User: The target is a DUF951 domain-containing protein from Mycoplasma: MISPQDYQLGTIITLKKPHPSKTIEWEVVRLGLDIKLKSTTVENTYIIMERPSFHKRVKLIIKK

The starting antibody Fv is: VH: EVKLVESGGGLVAPGGSLKLSCAASGFPFSKFYISWVRQTPEKRLEWVAYILGYGSRTYYPDTVKGRFTISRDNAKNTLYLQMSSLKSEDTAIYYCIRPSLNRDYWGQGTTLTVSS VL: DVLMTQTPLSLPVSLGDQASISCRSSQTLLDDWGQNALEWYLQKPGQSPKLLIYRASNRASGVPDRFSGSGSGTDFTLKISRVEAEDLGVYYCFQFVNYLLTFGGGTKLEIK

Backbone model:
């Protein structure tokens, strides 16, 4: 399970399950109460989730 | 304009090897995961590999794992598929594909024929 | 692996007919995001496949409104309300519910 120290703005991650946009790689673009992820491949595509949900859903940290 | 052009197809004997190329332009190639999909003579579509944009992770179905290797050269905006231990079942048109929300971009395809 | 079964394999029609194509999956395609990870493609003669429908029911850009997709979970349908000559070709369903990508076997739409 990842911890808050494993990621920062600009970190690239993958999720355990595919997103409907078919995005595979996500960039962390906001760190607050919620985490905002931006698709690296599909324009104007973002996910916002609470930190516990983010920690459950991350499969891999690709680039820190 | 997004453009994908496959090349390198041909006739190969069973057990042989061949390397396909896909030249990409019109988008920031290094940020995109790119896939190979093939279409058999029976018109079935089969995924054969994809490679991530960030990093070197590659993914294959069991049908080609260990025989096919996908790779990319981001300096040349080129995707590759190295195929070995070829079988007659690998005869197909091979397409490279860039993802998009409303329209995936497909190349024109390059044909591999595996025959004695 | 998610098995995708299309029926019928061949669908002969007259121009102006309604056409209906079925796709069934061996696993639910409803994902953790509340969406069906199911797409429909059309391959016209001599062309590469092109996206028609994404997320089971949304028409891709430039797709006429005579095409509609429906269904959820494991059973999906593509309907063409009035078949035109430009609609002829092979239709494929496609799933992305996990990172193992699979297509249906295809349905050839042809003039009888």
């Amino acid at each position: 399970m990842i911890s808050p120290q494993d990621y920062q703005l600009g970190t690239i991650i993958t999720l355990k399950k595919p997103h409907p946009s078919k995005t595979i790689e996500w960039e962390v673009v906001r760190l607050g109460l919620d985490i905002k992820l931006k698709s690296t491949t599909v324009e104007n595509t973002y996910i916002i989730m609470e930190r516990p949900s983010f920690h459950k859903r991350v499969k891999l940290i690709i680039k820190k | 304009e997004v453009k994908l052009v496959e090349s390198g197809g041909g006739l190969v004997a069973p057990g042989g090897s061949l390397k396909l190329s896909c030249a990409a332009s019109g988008f920031p190639f290094s940020k995109f995961y790119i896939s190979w999909v093939r279409q058999t003579p029976e018109k079935r579509l089969e995924w054969v590999a994809y490679i991530l944009g960030y990093g070197s992770r590659t993914y294959y179905p069991d049908t080609v794992k260990g025989r096919f290797t996908i790779s990319r050269d981001n300096a040349k905006n080129t995707l590759y598929l190295q195929m070995s231990s070829l079988k007659s079942e690998d005869t197909a048109i091979y397409y490279c594909i860039r993802p998009s929300l409303n329209r995936d971009y497909w190349g024109q395809g390059t044909t591999l024929t595996v025959s004695s | 692996d998610v098995l995708m079964t299309q029926t019928p394999l061949s669908l002969p029609v007259s121009l102006g007919d309604q056409a209906s194509i079925s796709c069934r999956s061996s696993q639910t395609l409803l994902d953790d995001w509340g969406q069906n990870a199911l797409e429909w493609y059309l391959q016209k003669p001599g062309q590469s496949p092109k996206l028609l429908i994404y997320r089971a029911s949304n028409r891709a850009s430039g797709v006429p409104d005579r095409f509609s997709g429906s269904g959820s979970g494991t059973d999906f349908t593509l309907k063409i309300s009035r078949v035109e000559a430009e609609d002829l070709g092979v239709y494929y369903c496609f799933q992305f519910v996990n990172y193992l990508l699979t297509f249906g076997g295809g349905t050839k739409l042809e003039i009888k």

Where do they meet?

Reply: The site centres on a target loop running through Pro18, Pro20, Lys22 and Ile24, with neighbouring strands alongside. All structures and outcomes here are unverified computed predictions, not measurements. Numbering is sequential along each chain, and binder residues are identified as heavy-chain or light-chain.

User: The first trial is heavy-chain L101D + light-chain A37L. The leucine rests against target Ser21 and Val42, while the alanine makes no lasting contact. Keep or toss, binding-wise?

Reply: Keep; predicted binding improves. Light-chain Leu37 reaches target Pro18 and Pro20, while heavy-chain Asp101 retains only the serine contact. Covering the nonpolar proline rings may help, though neither replacement is tested alone. This becomes the parent sequence, the best so far and the basis for comparison.

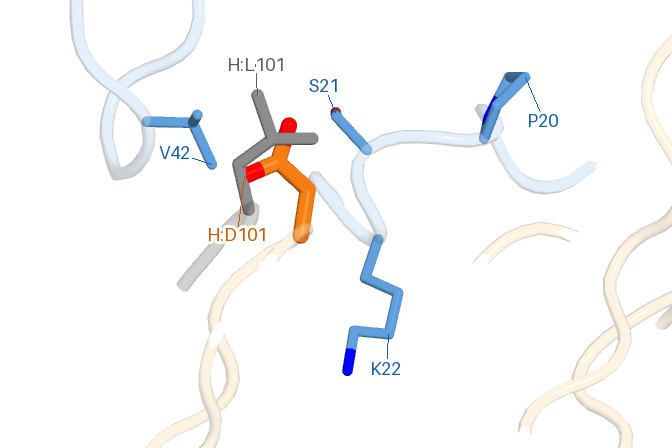
Heavy-chain L101D, old side chain gray and new orange, with target Ser21 and Val42 in blue. Here and below, any dashes link polar atoms that lie close in one sampled model; the text goes by what most predictions agree on, which may be fewer bonds.

User: Heavy-chain Gly53 hydrogen-bonds through its backbone to target Glu25, and light-chain Phe96 touches target Pro20 and Lys22. How would heavy-chain G53A + light-chain F96Y change engagement?

Reply: It strengthens predicted engagement, and both replacements carry forward. Those contacts persist, and light-chain Tyr96 adds a hydrogen bond to the backbone of target Pro20. Its added hydroxyl plausibly helps, though the alanine may also contribute.

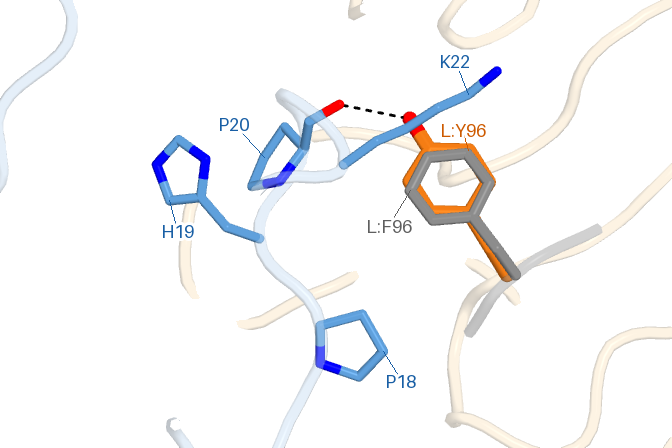
Light-chain F96Y with target Pro20 and Lys22.

User: Heavy-chain Tyr33 lies against target Lys22 and Ile24, hydrogen-bonding to the lysine's backbone. Light-chain Asp31 grazes target Pro20. True or false: heavy-chain Y33K + light-chain D31Y would favor binding.

Reply: False; it is predicted to disfavor binding strongly, so the parent sequence stays. No reliable binding arrangement emerges. Losing the heavy-chain ring and placing a positive charge near target Lys22 could both hurt.

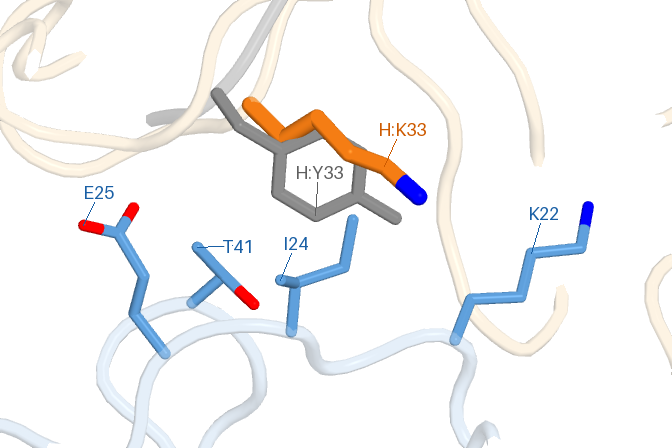
Heavy-chain Y33K overlaid on the earlier pose, with target Lys22 and Ile24.

User: Light-chain Leu37 covers target Pro18 and Pro20, and light-chain Glu39 forms a salt bridge with target Lys22. Is light-chain L37M + E39W a stronger binder than the parent sequence, or a weaker one?

Reply: A much weaker one, as modelled. The methionine keeps both proline contacts. The tryptophan touches target Lys22 but cannot pair with its charge, probably the main cost, and light-chain Tyr96 loses its hydrogen bond.

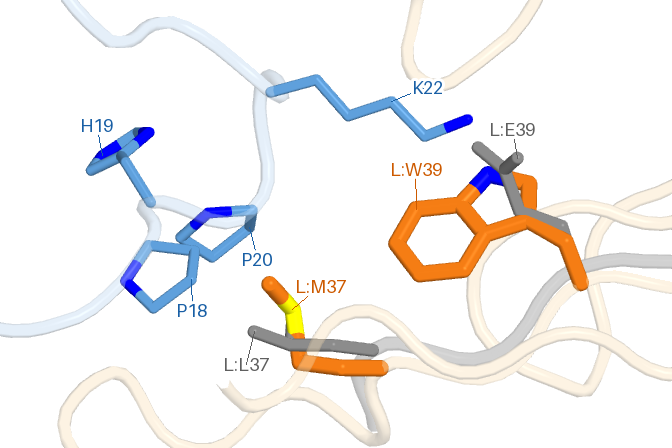
Light-chain L37M + E39W with target Pro18, Pro20 and Lys22.

User: Next is heavy-chain Y33V + light-chain R55F + light-chain N98I. The tyrosine holds target Lys22 and Ile24; the arginine and asparagine skim target Pro20 and Pro18, respectively. Keep or toss?

Reply: Toss; predicted binding worsens sharply, and the binder cannot be placed with confidence. Valine lacks tyrosine's reach and hydroxyl, one possible cause among three changes.

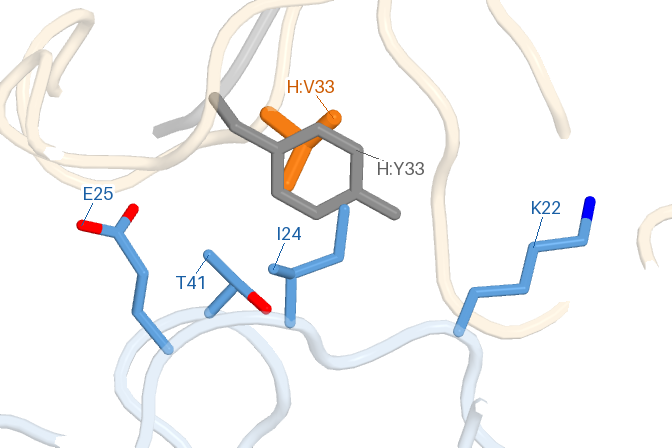
Heavy-chain Y33V overlaid on the earlier pose, with target Lys22 and Ile24.

User: Heavy-chain Asp101 touches target Ser21. Light-chain Tyr99 meets target Lys17, Pro18 and Ile24 and hydrogen-bonds to the backbone of target Leu15. How would heavy-chain D101I + light-chain Y99V change engagement?

Reply: It greatly weakens predicted engagement, leaving no trustworthy contacts to inspect. Valine probably cannot span the surface that the tyrosine covers.

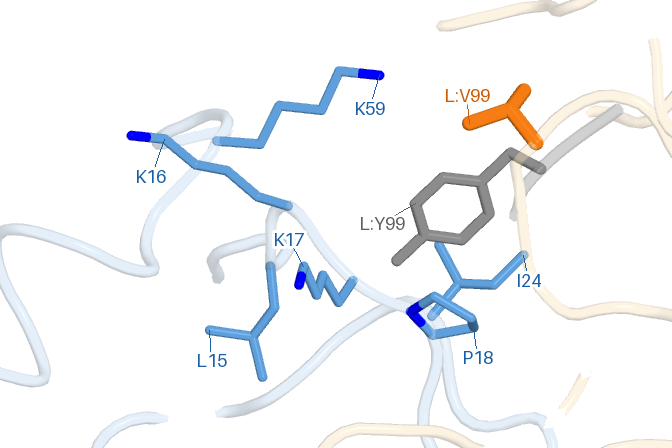
Light-chain Y99V with target Leu15, Lys17, Pro18 and Ile24.

User: Heavy-chain Tyr50 touches target Ile24, heavy-chain Tyr54 meets target Ile12, Glu25 and Thr40, and heavy-chain Arg57 leans on target Leu60. True or false: heavy-chain Y50W + Y54Q + R57G would favor binding.

Reply: False; it is expected to disfavor binding. The tryptophan still reaches target Ile24, but neither glutamine nor glycine holds a steady contact, suggesting that lost packing is responsible.

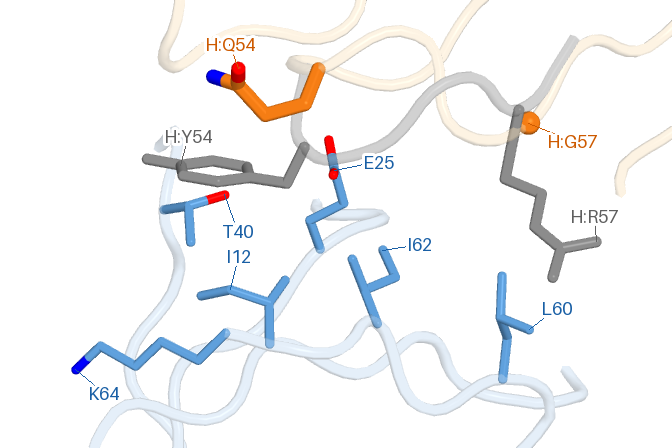
Heavy-chain Y54Q + R57G with target Ile12, Glu25, Thr40 and Leu60.

User: Consider heavy-chain F32N + heavy-chain L52F + light-chain R55Y. The original phenylalanine contacts target Thr41, the leucine meets target Ile24 and Glu25, and the arginine brushes target Pro20. A stronger binder or a weaker one?

Reply: A far weaker one in the prediction, with no dependable pose. A bulkier ring at heavy-chain position 52 might crowd the interface, but the cause is unresolved.

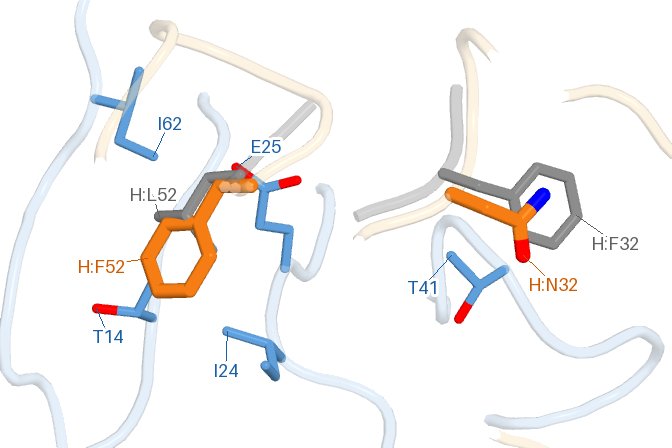
Heavy-chain L52F + F32N with target Ile24, Glu25 and Thr41.

User: In heavy-chain R57Y + light-chain N98T, the outgoing arginine contacts target Leu60 and the asparagine grazes target Pro18. Keep or toss?

Reply: Keep; computed binding improves, and both replacements join the parent sequence. Heavy-chain Tyr57 spans target Leu60 and Ile62, while the threonine remains peripheral. An aromatic ring plausibly suits this hydrophobic stretch of strand.

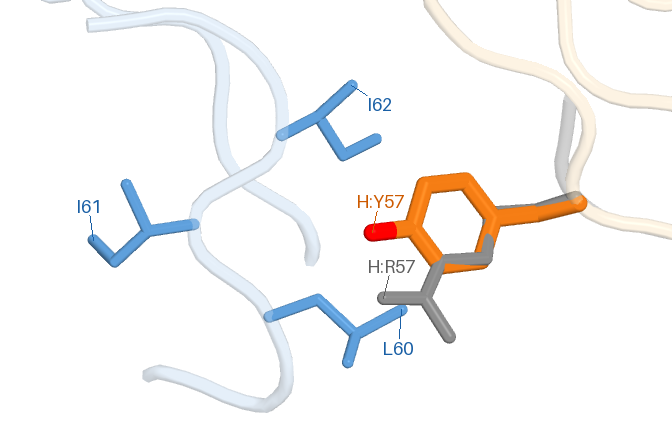
Heavy-chain R57Y with target Leu60, Ile61 and Ile62.

User: Heavy-chain Tyr54 contacts target Ile12, Glu25 and Thr40, heavy-chain Tyr59 skims target Lys59 and Leu60, and light-chain Arg55 now rests on target Pro20. How would heavy-chain Y54N + heavy-chain Y59R + light-chain R55D change engagement?

Reply: It weakens modelled engagement severely. The asparagine only brushes target Ile62, the aspartate scarcely reaches target Pro20, and heavy-chain Arg59 sits near target Lys59. Lost packing and charge repulsion probably combine.

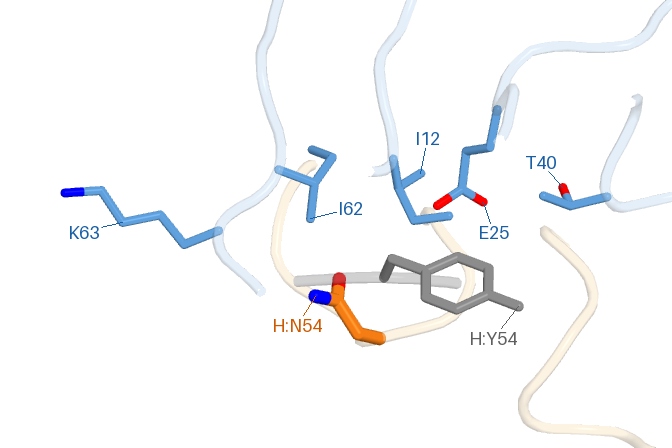
Heavy-chain Y54N with target Ile12, Glu25, Thr40 and Ile62.

User: Heavy-chain Tyr33 hydrogen-bonds to the target backbone at Lys22, and light-chain Tyr99 does so at target Leu15 and Lys17. True or false: heavy-chain Y33M + light-chain Y99G would favor binding.

Reply: False; it heavily disfavors predicted binding, and the pose becomes uncertain. Both rings flanking target Ile24 disappear along with their hydroxyls, a likely reason.

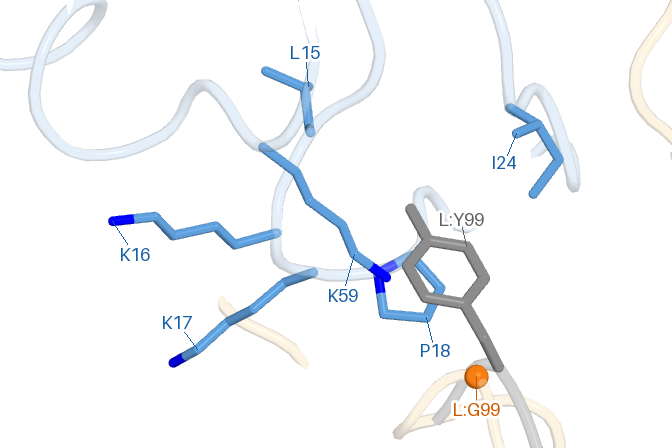
Light-chain Y99G with target Leu15, Lys17 and Ile24.

User: Heavy-chain Gly55 lightly touches target Ile62, and light-chain Arg55 lies against target Pro20. Is heavy-chain G55P + light-chain R55N a stronger binder or a weaker one?

Reply: A much weaker one is predicted, without a credible binding arrangement. Proline may distort a loop that relies on glycine's flexibility, and the shorter asparagine may fall short of the target.

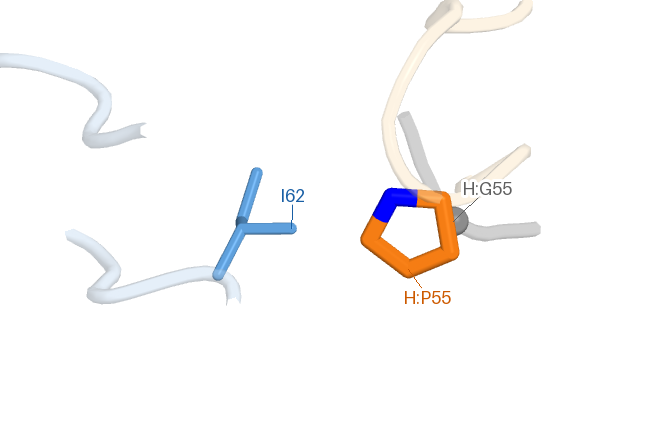
Heavy-chain G55P with target Ile62.

User: Heavy-chain Y57D + light-chain W33R replaces a tyrosine on target Leu60 and Ile62 and a tryptophan on target His19 and Pro20. Keep or toss?

Reply: Toss; expected binding falls steeply. The aspartate hardly meets target Leu60, and the arginine retains only target Pro20. Charged side chains seem poor substitutes for these broad rings.

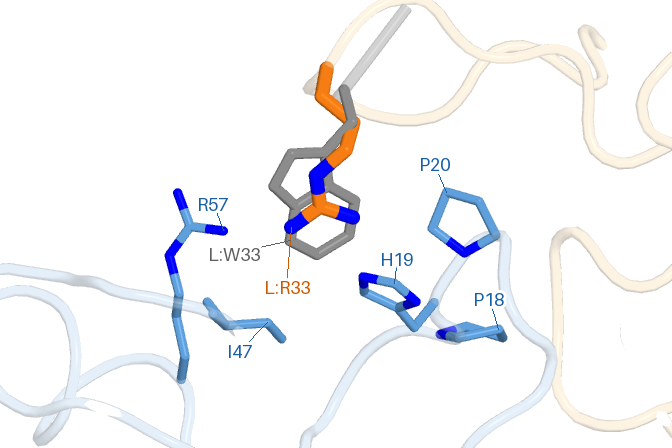
Light-chain W33R with target His19 and Pro20.

User: Heavy-chain Pro28 has no consistent contact, and heavy-chain Ser100 grazes target Ser21 and Lys22. How would heavy-chain P28T + S100N change engagement?

Reply: It leaves predicted engagement about unchanged, so the parent sequence stands. The threonine stays out of contact, the asparagine additionally brushes target Thr41 and Val42, and heavy-chain Asp101 gains a backbone hydrogen bond with target Ser21. These additions apparently bring little net benefit.

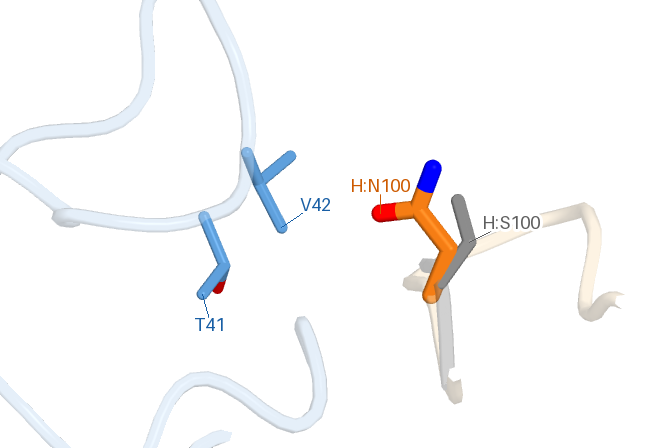
Heavy-chain S100N with target Thr41 and Val42.

User: Light-chain Asp32 forms a salt bridge with target Lys17, light-chain Trp33 covers target His19 and Pro20, and light-chain Tyr99 bonds to the target backbone at Leu15 and Lys17. True or false: light-chain D32Q + W33V + Y99W would favor binding.

Reply: False; computed binding is far worse. The salt bridge disappears and the valine makes no steady contact. Light-chain Trp99 preserves its predecessor's packing and bonds to target Lys16's backbone instead, so the other two replacements may matter more.

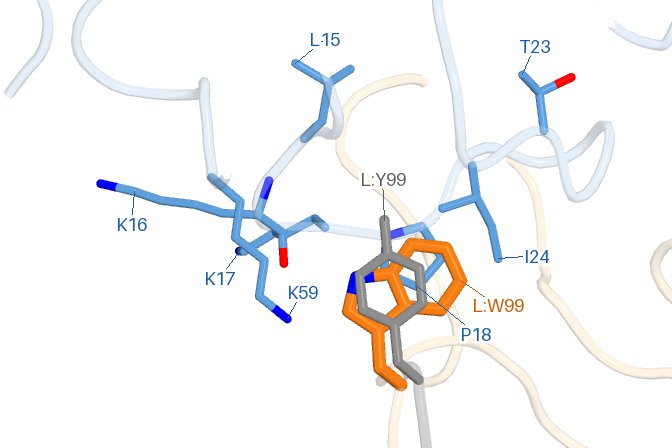
Light-chain Y99W with target Lys16, Lys17, Pro18 and Ile24.

User: Heavy-chain Tyr50 contacts target Ile24, heavy-chain Ser100 skims target Ser21 and Lys22, and light-chain Asp31 grazes target Pro20. Is heavy-chain Y50R + heavy-chain S100N + light-chain D31S a stronger binder or a weaker one?

Reply: A stronger binder, as predicted, and all three replacements carry forward. Their own contacts change little, while light-chain Trp33 gains target Leu15. The contacts do not clearly explain the improvement.

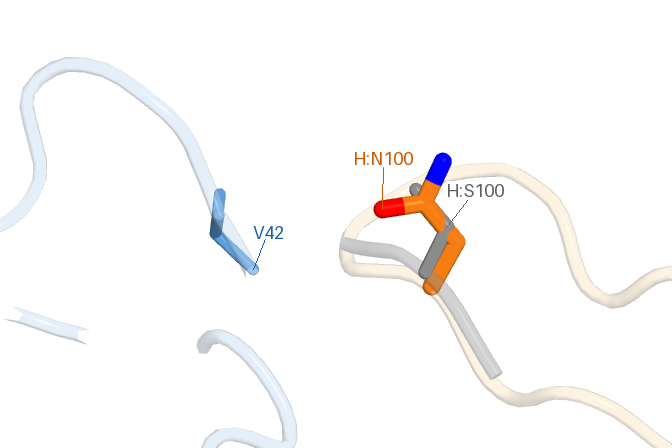
Heavy-chain S100N with target Val42.

User: Heavy-chain F32Q + D101Q replaces a phenylalanine on target Thr41 and an aspartate on target Ser21 and Val42. Keep or toss?

Reply: Either. Predicted binding is essentially unaffected, and the parent sequence stays. The glutamines retain target Thr41 and Ser21, suggesting some tolerance at both positions.

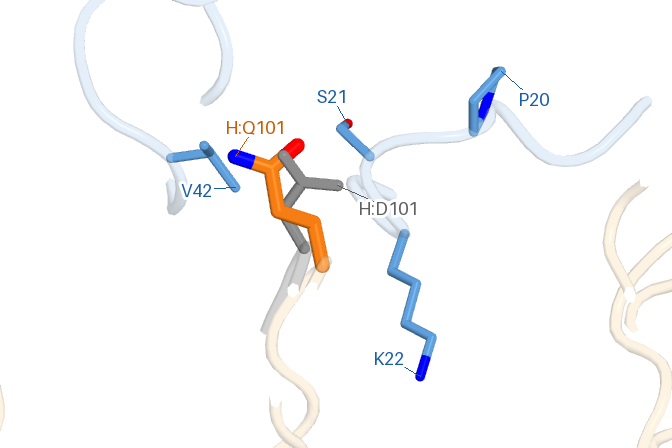
Heavy-chain D101Q with target Ser21 and Val42.

User: Which design is best overall?

Reply: The one with heavy-chain Y50R + G53A + R57Y + S100N + L101D and light-chain D31S + A37L + F96Y + N98T, predicted to bind far better than the start.

Its sequence is: VH: EVKLVESGGGLVAPGGSLKLSCAASGFPFSKFYISWVRQTPEKRLEWVARILAYGSYTYYPDTVKGRFTISRDNAKNTLYLQMSSLKSEDTAIYYCIRPNDNRDYWGQGTTLTVSS VL: DVLMTQTPLSLPVSLGDQASISCRSSQTLLSDWGQNLLEWYLQKPGQSPKLLIYRASNRASGVPDRFSGSGSGTDFTLKISRVEAEDLGVYYCFQYVTYLLTFGGGTKLEIK

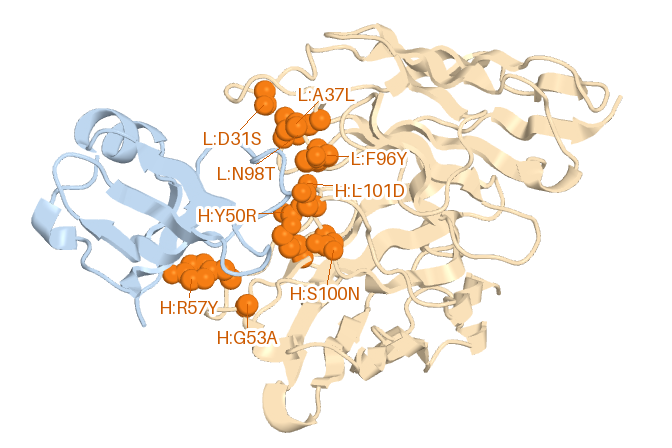
The final complex, target pale blue and binder pale orange, with side chains that differ from the start as orange spheres.

User: What does this target want from a binder?

Reply: The predictions favor acidic partners for its lysines: light-chain Glu39 and heavy-chain Asp104 for target Lys22, and light-chain Asp32 for target Lys17. They favor tyrosines that both pack and hydrogen-bond to the target backbone, at heavy-chain 33 and light-chain 96 and 99. They also favor broad nonpolar cover, with light-chain Trp33 and Leu37 over the target prolines, heavy-chain Tyr54 on target Ile12, and heavy-chain Tyr57 on target Leu60 and Ile62.

Because replacements come in groups, individual roles remain inferences. Still, the predictions argue against exchanging these rings for small or charged side chains, breaking the salt bridges, or adding positive charge beside target lysines. Every variant that replaces light-chain Arg55 also fares badly, so it is best retained.